Q: The target is the WGR domain-containing protein from Candidatus Bandiella numerosa, with this sequence: MTNSLKYKAKYSSALPVIQSHLWKRYYFESKDRYYIVILQQDLFHEWSIIKCYGGKDNKLGNLIIQSCDSYDEAINEIEEIKKTRKAHKYVLKYRK

The starting nanobody, numbered sequentially along its chain, is: QVQLQESGGGLVQAGGSLRLSCAASGSTSNIRAMGWYRQAPGKEREFVATIGRSGSTYYADSVKGRFTISRDNAKNTVYLQMNSLKPEDTAVYYCAVKVLLSPGSSLYDVYWGQGTQVTVSS

The predicted pose of the binder on its target:
């Protein structure tokens, strides 16, 4: 289940958004499921990995935000997610 | 709950220096990151600097080389040393802290101070 306070703090419209050329977005899917991964910085410029996943016909998905201590740690975690998604028969449909 | 108290603001002539402090009190054991934002009249609040629990720092381009952020973890206090101040640095400076909801949690809250005025005259 999602934590609405956590999402509001992350996307606060009350503060200027610091644009980053290093933000990334990955879409994975299987027959009946999706798995979205977003790499971005928060208000403290700390790296976060946002995971949104569930069934394609499900009104409720899961949202997890994982804080990372560095960009390198975040990239290493993204590579592990790619391996796990491939092992679970997800196909990467979109990378931006 | 975390309470924040900023101090160190004031009036200074261009080229001068000020040191801001922000002391956190209350439930401070899970503070992960601390930082400074600023807001000039009629403008949006903008990022100035942040420091993570490991000491990693990040600065807005407009203050790099002039401002230094630091923290004292024993006192749960973040500092902003502001050198070579310019009139465009005039703003209310706000302390912000990122507090994890529990140790090791990816969930967090953000707390803001009430702000301290910095005025740089030419």
């Amino acid at each position: 289940m999602t934590n609405s306070l956590k999402y509001k703090a992350k996307y606060s419209s009350a503060l200027p958004v610091i644009q980053s050329h290093l933000w990334k977005r990955y879409y994975f899917e299987s027959k009946d499921r999706y798995y979205i991964v977003i790499l971005q910085q928060d208000l403290f410029h700390e790296w976060s990995i946002i995971k949104c996943y569930g069934g394609k016909d499900n009104k409720l998905g899961n949202l997890i935000i994982q804080s990372c201590d560095s960009y390198d740690e975040a990239i290493n975690e993204i590579e592990e997610i790619k391996k796990t998604r491939k092992a679970h028969k997800y196909v990467l449909k979109y990378r931006k | 709950q975390v309470q924040l108290q900023e101090s160190g603001g004031g009036l200074v002539q261009a080229g001068g220096s000020l040191r801001l402090s922000c002391a956190a009190s209350g439930s401070t054991s899970n503070i992960r990151a601390m930082g400074w934002y600023r807001q000039a009249p009629g403008k949006e609040r903008e990022f100035v600097a942040t420091i993570g629990r490991s000491g990693s720092t990040y600065y807005a381009d407009s203050v790099k080389g002039r401002f230094t952020i630091s923290r004292d973890n024993a006192k749960n206090t973040v500092y902003l040393q502001m050198n070579s101040l310019k009139p465009e640095d005039t703003a209310v400076y706000y302390c912000a802290v990122k507090v994890l909801l529990s140790p090791g949690s990816s969930l967090y809250d953000v707390y803001w101070g009430q702000g301290t005025q910095v005025t740089v005259s030419s």

A: Every structure and binding effect discussed here is computed, not measured.

Q: What consequence do the nanobody replacements A33L and L107D have for binding?

A: Binding is predicted to weaken. The mutant enlarges a CDR1 side chain and swaps a CDR3 leucine for an acid. Neither it nor the starting design settles into a reliable pose, so contacts cannot explain the decline. The starting design remains the reference.

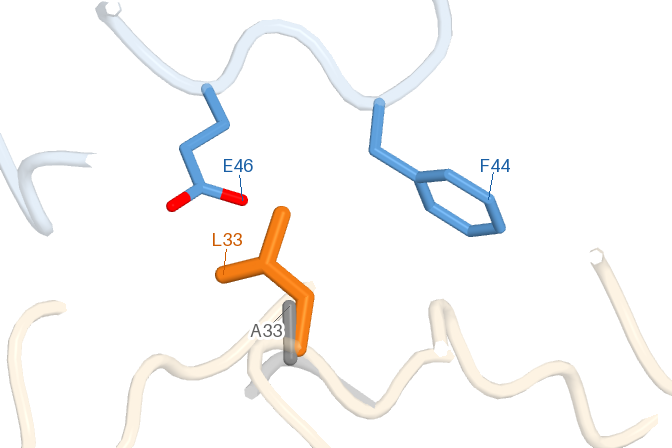
A33L near target F44 and E46, with the old side chain gray, the new one orange and target residues blue, as in all the close-ups. Dashes in these pictures mark polar contacts in a single prediction; the text goes by what most predictions agree on, which may be fewer bonds.

Q: Verdict on R32Y with Y108S?

A: Detrimental, by prediction. CDR1 trades a positive charge for an aromatic ring while CDR3 loses a ring. The placement is still uncertain, so the cause is unclear, and neither replacement is kept.

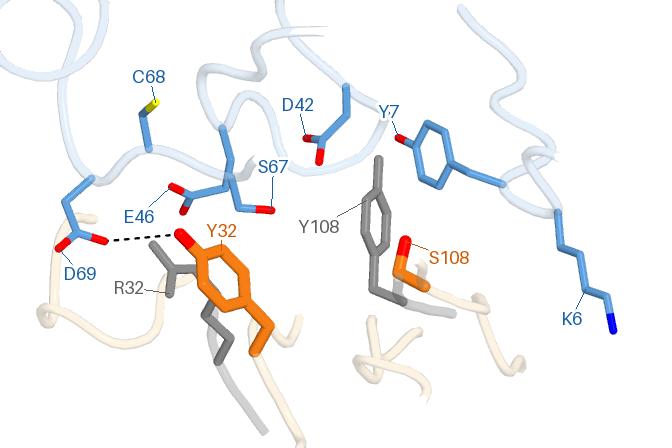
R32Y and Y108S with target residues including D42, E46, S67 and D69.

Q: Is the R32A, A33V mutant an improvement over the reference?

A: No, it is a predicted step backward. It removes the same CDR1 charge and puts a branched side chain next door, again with no dependable pose to interpret.

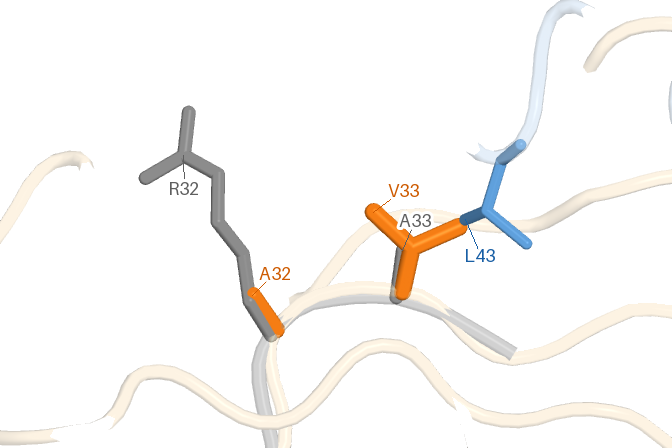
R32A and A33V with target L43.

Q: Do L107W and D109S improve complementarity with the target?

A: No, modelled binding is about unchanged. A larger ring and one less acid in CDR3 leave the docking unresolved, and the starting design stays the reference.

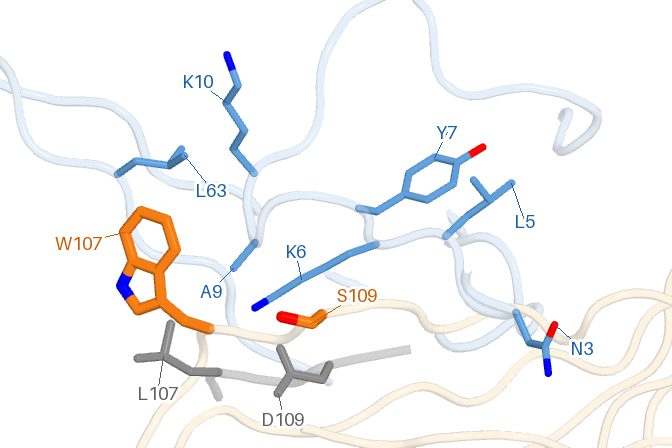
L107W and D109S with target residues including L5, K6, Y7 and L63.

Q: Could Y58D with V110N boost affinity?

A: Yes, a boost is predicted, and a credible pose appears. In CDR2, D58 hydrogen-bonds to target H45, a natural pairing of a carboxylate with a histidine ring. In CDR3, N110 rests against target L43. The old residues' contacts are unknown, and the credit cannot be divided. This mutant becomes the reference.

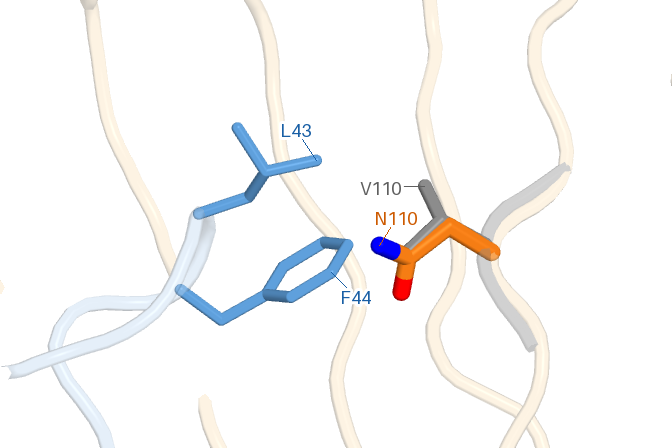
V110N near target L43 and F44.

Q: What do G35V and S54T do to binding?

A: Predicted binding becomes much weaker, and the pose turns unreliable. In the reference, G35 of CDR1 just grazes target F44, while S54 of CDR2 makes no lasting contact. Glycine may leave room for the phenylalanine ring that valine would take away, though the threonine could also contribute.

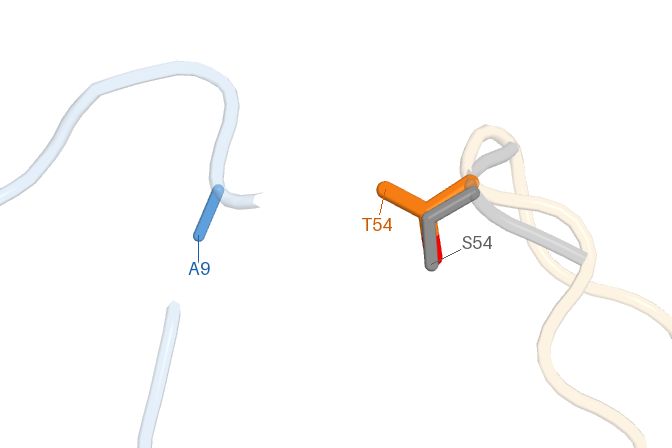
S54T with target A9.

Q: Verdict on G35N with Y59W?

A: Strongly detrimental in the model, with no trustworthy pose. Y59 in CDR2 has no stable hold on the target to lose. A polar side chain at 35 now fares like a greasy one, which suggests a lack of space beside target F44, although the tryptophan's effect is not separated.

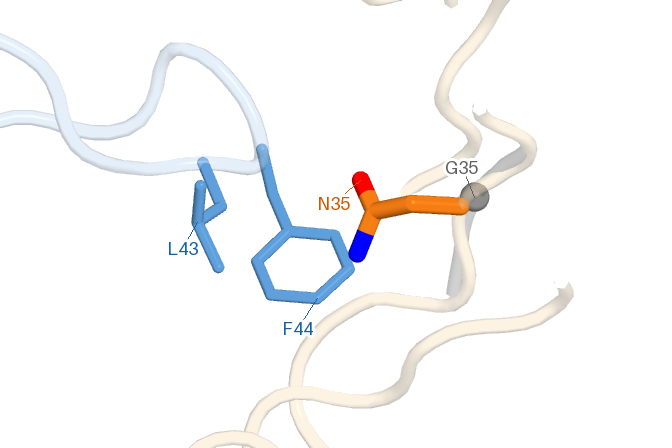
G35N near target L43 and F44.

Q: Does the S106P, Y108E mutant improve on the reference?

A: No, the prediction is a step backward, and the docking becomes uncertain. In CDR3, S106 makes a main-chain hydrogen bond with target S67, and Y108 lies across target I65, Q66 and S67. Proline has no backbone NH and suits strand pairing poorly, while glutamate replaces a broad packing surface with a charge. Either could unsettle the loop on this target strand.

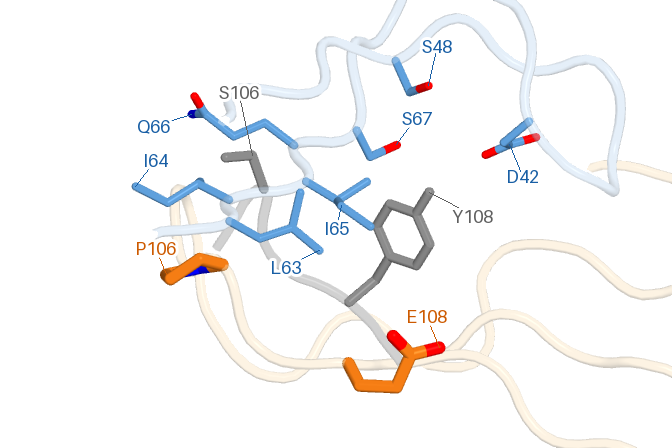
S106P and Y108E with target residues including I64, I65, Q66 and S67.

Q: Do M34R and Y59R give a better fit?

A: No, computed binding worsens and no clear pose remains. M34 in CDR1 only brushes target F44, and Y59 has no consistent contact, so the interface explains little. Residue 34 usually points into a nanobody's core, where arginine could disturb the fold.

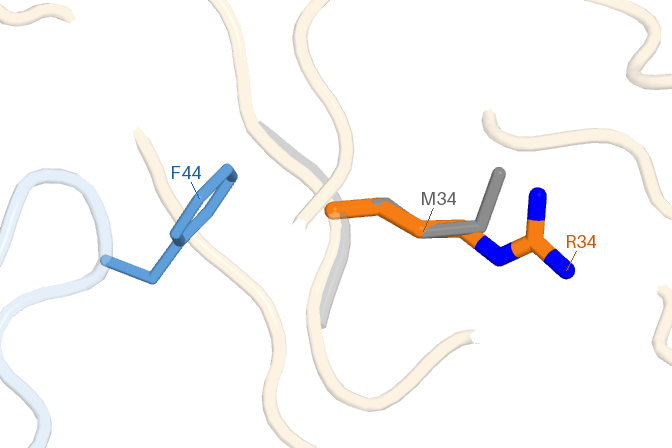
M34R with target F44.

Q: Could T50I with Y59K strengthen binding?

A: No, they are expected to reduce it, leaving the placement in doubt. T50 in CDR2 both packs against target F44 and hydrogen-bonds to its backbone. Isoleucine is bulkier and lacks the hydroxyl, a plausible cost. However, every mutant so far that alters Y59 has also declined, so the lysine may share the blame.

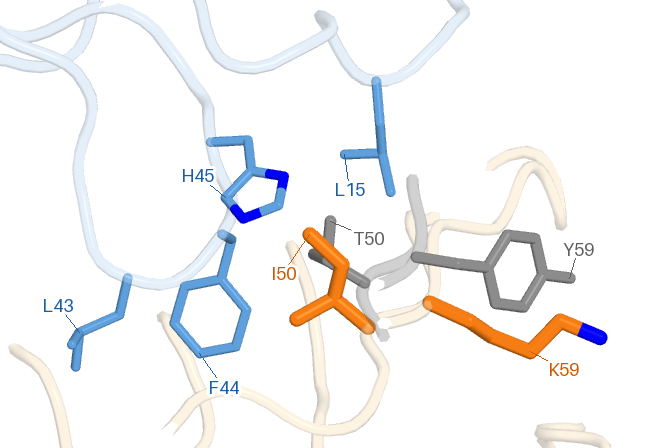
T50I and Y59K with target L15, L43, F44 and H45.

Q: What consequence do A96D and Y108L have?

A: Binding becomes far weaker in the prediction, without a dependable pose. A96, at the base of CDR3, sits against target F44, and aspartate would probably bury a charge next to that ring. Leucine also removes the tyrosine ring that covers target I65 through S67. The reference still carries only Y58D and V110N.

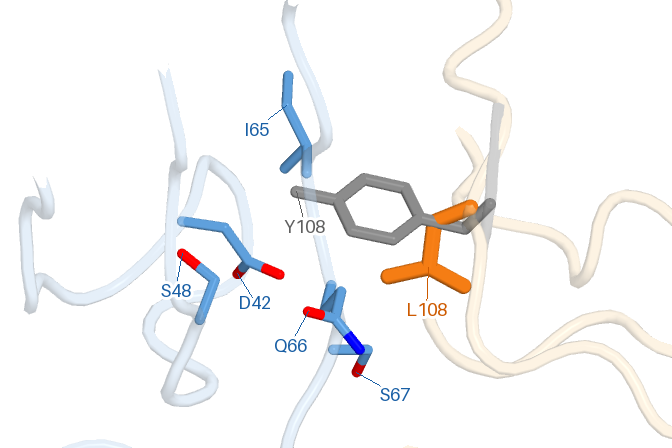
Y108L with target residues including I65, Q66 and S67.

Q: Verdict on S106N with Y108V?

A: Beneficial, as modelled. N106 keeps the main-chain hydrogen bond with target S67 and adds packing on target Q66. V108 no longer reaches Q66 as tyrosine did, but it still packs on target I65 and S67 and gains a backbone hydrogen bond with I65. Valine favors an extended backbone, which may help CDR3 pair with the target strand. The pose shifts, and nanobody R32 loses its packing on target E46. Both replacements enter the reference.

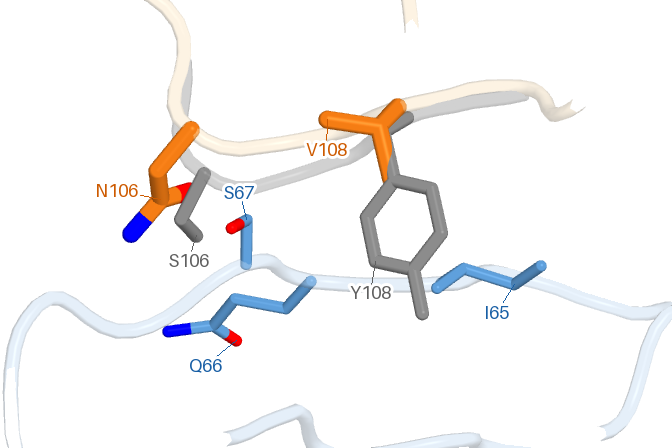
S106N and Y108V with target I65, Q66 and S67.

Q: Is the G52S, L100P mutant an improvement over that reference?

A: Yes, a predicted improvement, though the contacts at these positions do not show why. In CDR2, serine at 52 barely reaches target E46, just like glycine. In CDR3, neither leucine nor proline at 100 holds a steady contact. The pose moves again, perhaps because the loops are less flexible. Both replacements are carried forward.

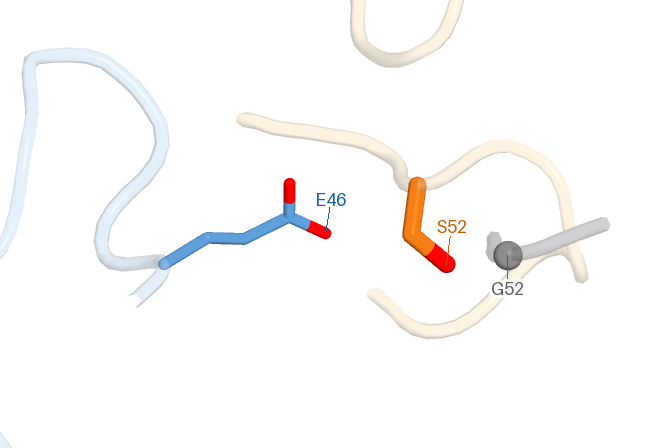
G52S with target E46.

Q: Do G35L and V108L improve complementarity?

A: No, predicted binding worsens sharply and the pose is no longer credible. Leucine at 35 is another side chain likely to crowd target F44. At 108, leucine favors strands less than valine or tyrosine does, and may disturb the packing and backbone bond with target I65.

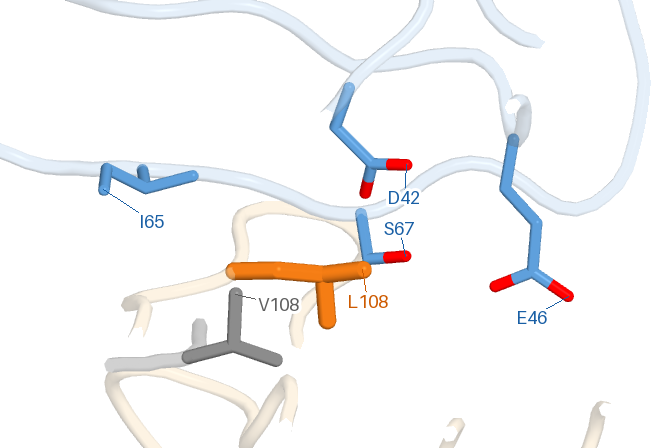
V108L with target D42, E46, I65 and S67.

Q: Could K98R with V108G boost affinity?

A: No, a large drop is expected, with no reliable docking. K98 in CDR3 forms salt bridges with target D42 and E46, hydrogen-bonds to target S67, and packs on target F44 and S67. Arginine keeps the charge, but its wider, flat tip may not fit among so many partners. Glycine at 108 also removes the side chain lying on target I65 and S67 and probably loosens the backbone pairing.

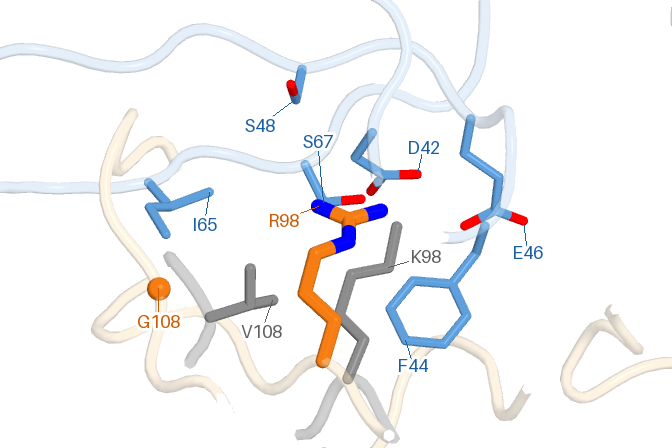
K98R and V108G with target residues including D42, F44, E46, I65 and S67.

Q: What effect do A33V and V97I have on binding?

A: The computed binding is much weaker, and the placement becomes uncertain. A33 packs directly on target F44, while V97 in CDR3 only skims it. Both replacements add bulk, suggesting a snug fit around that ring. The earlier declines with leucine or valine at 33 agree, though none tests that position alone.

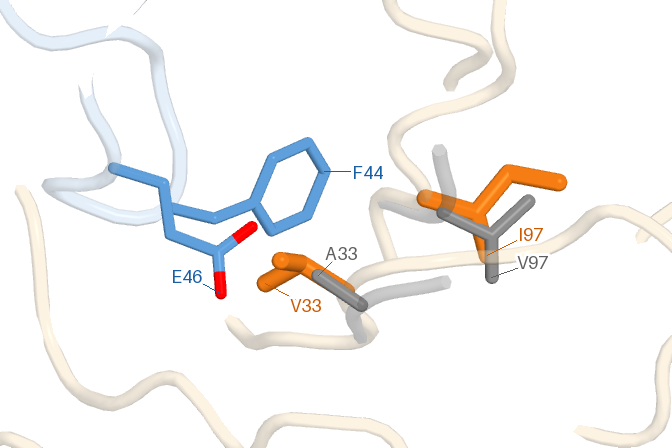
A33V and V97I with target F44 and E46.

Q: Verdict on R32N with N106S?

A: Neutral, by prediction. R32 forms a salt bridge with target D69 and both packs on and hydrogen-bonds to target S67, whereas N32 merely grazes target E46. Those arginine contacts therefore seem dispensable here, unless the serine compensates. Either residue at 106 makes the same backbone bond with target S67, which hints that valine mattered more in the earlier S106N, Y108V gain. The reference is unchanged.

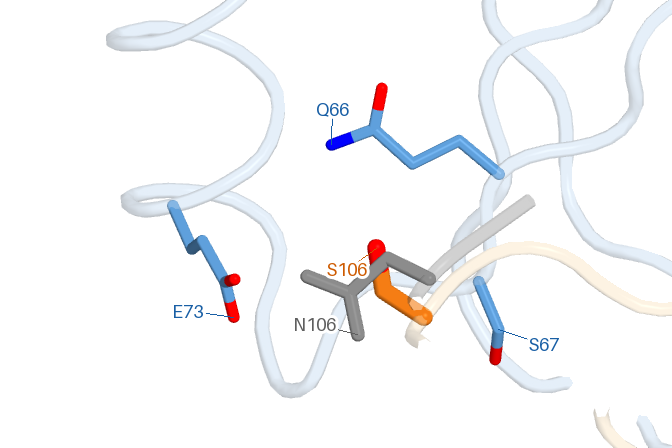
N106S with target Q66, S67 and E73.

Q: Is the T50M, K98R mutant an improvement over the reference?

A: No, it is a large predicted step backward, with no convincing pose. T50 packs against target F44, where the longer methionine may not fit. Arginine again replaces the lysine that bridges target D42 and E46. Two steep declines with different partners cast suspicion on K98R without isolating it.

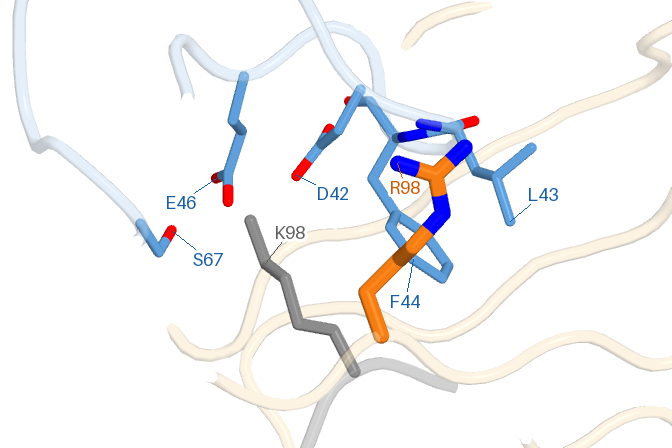
K98R with target D42, L43, F44, E46 and S67.

Q: Which design comes out best overall?

A: The one carrying G52S, Y58D, L100P, S106N, Y108V and V110N. It is predicted to bind far better than the start, with moderate confidence in its interface. Its sequence is: QVQLQESGGGLVQAGGSLRLSCAASGSTSNIRAMGWYRQAPGKEREFVATISRSGSTDYADSVKGRFTISRDNAKNTVYLQMNSLKPEDTAVYYCAVKVPLSPGSNLVDNYWGQGTQVTVSS

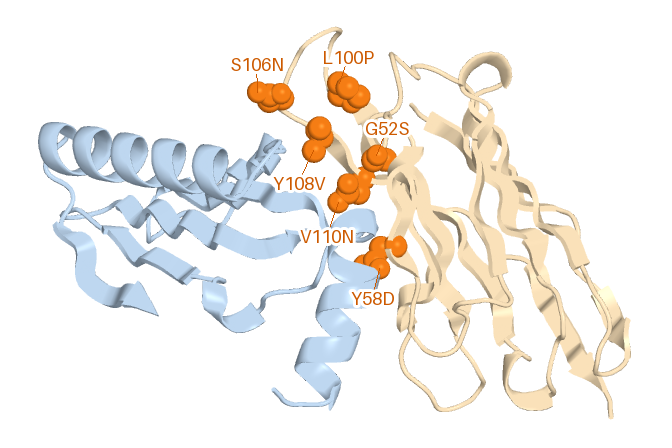
The whole final complex, with the target pale blue, the nanobody pale orange and the side chains that differ from the start as orange spheres.

Q: What does this target want from a binder?

A: The predictions favor a close fit around target L43, F44 and H45. Small nanobody residues, A33, T50 and A96, pack on target F44, with G35 apparently leaving room for it. Nanobody N110 and the framework residues Y37 and W112 cover target L43, and Y37 also hydrogen-bonds to its backbone. Target H45 takes packing from framework F47 and a hydrogen bond from the nanobody's D58.

They also favor lysine at nanobody position 98, between the target acids D42 and E46, and a CDR3 that pairs with the target strand from I64 to S67. That pairing uses the backbone at 106, where serine or asparagine serves, and a valine at 108, while nanobody L107 packs on target I64 and Q66. Nanobody R32 reaches target D69 but appears less important. Serine at 52 and proline at 100 are favored as a pair, possibly for loop shape.

In the nanobody, the predictions argue against any side chain at 35, extra bulk at 33, 50 or 97, a charge at 34 or 96, arginine at 98, proline at 106, and leucine, glycine, serine or glutamate at 108. Replacing Y59 also never accompanies a gain. Because every mutant changes two positions, these preferences remain inferences.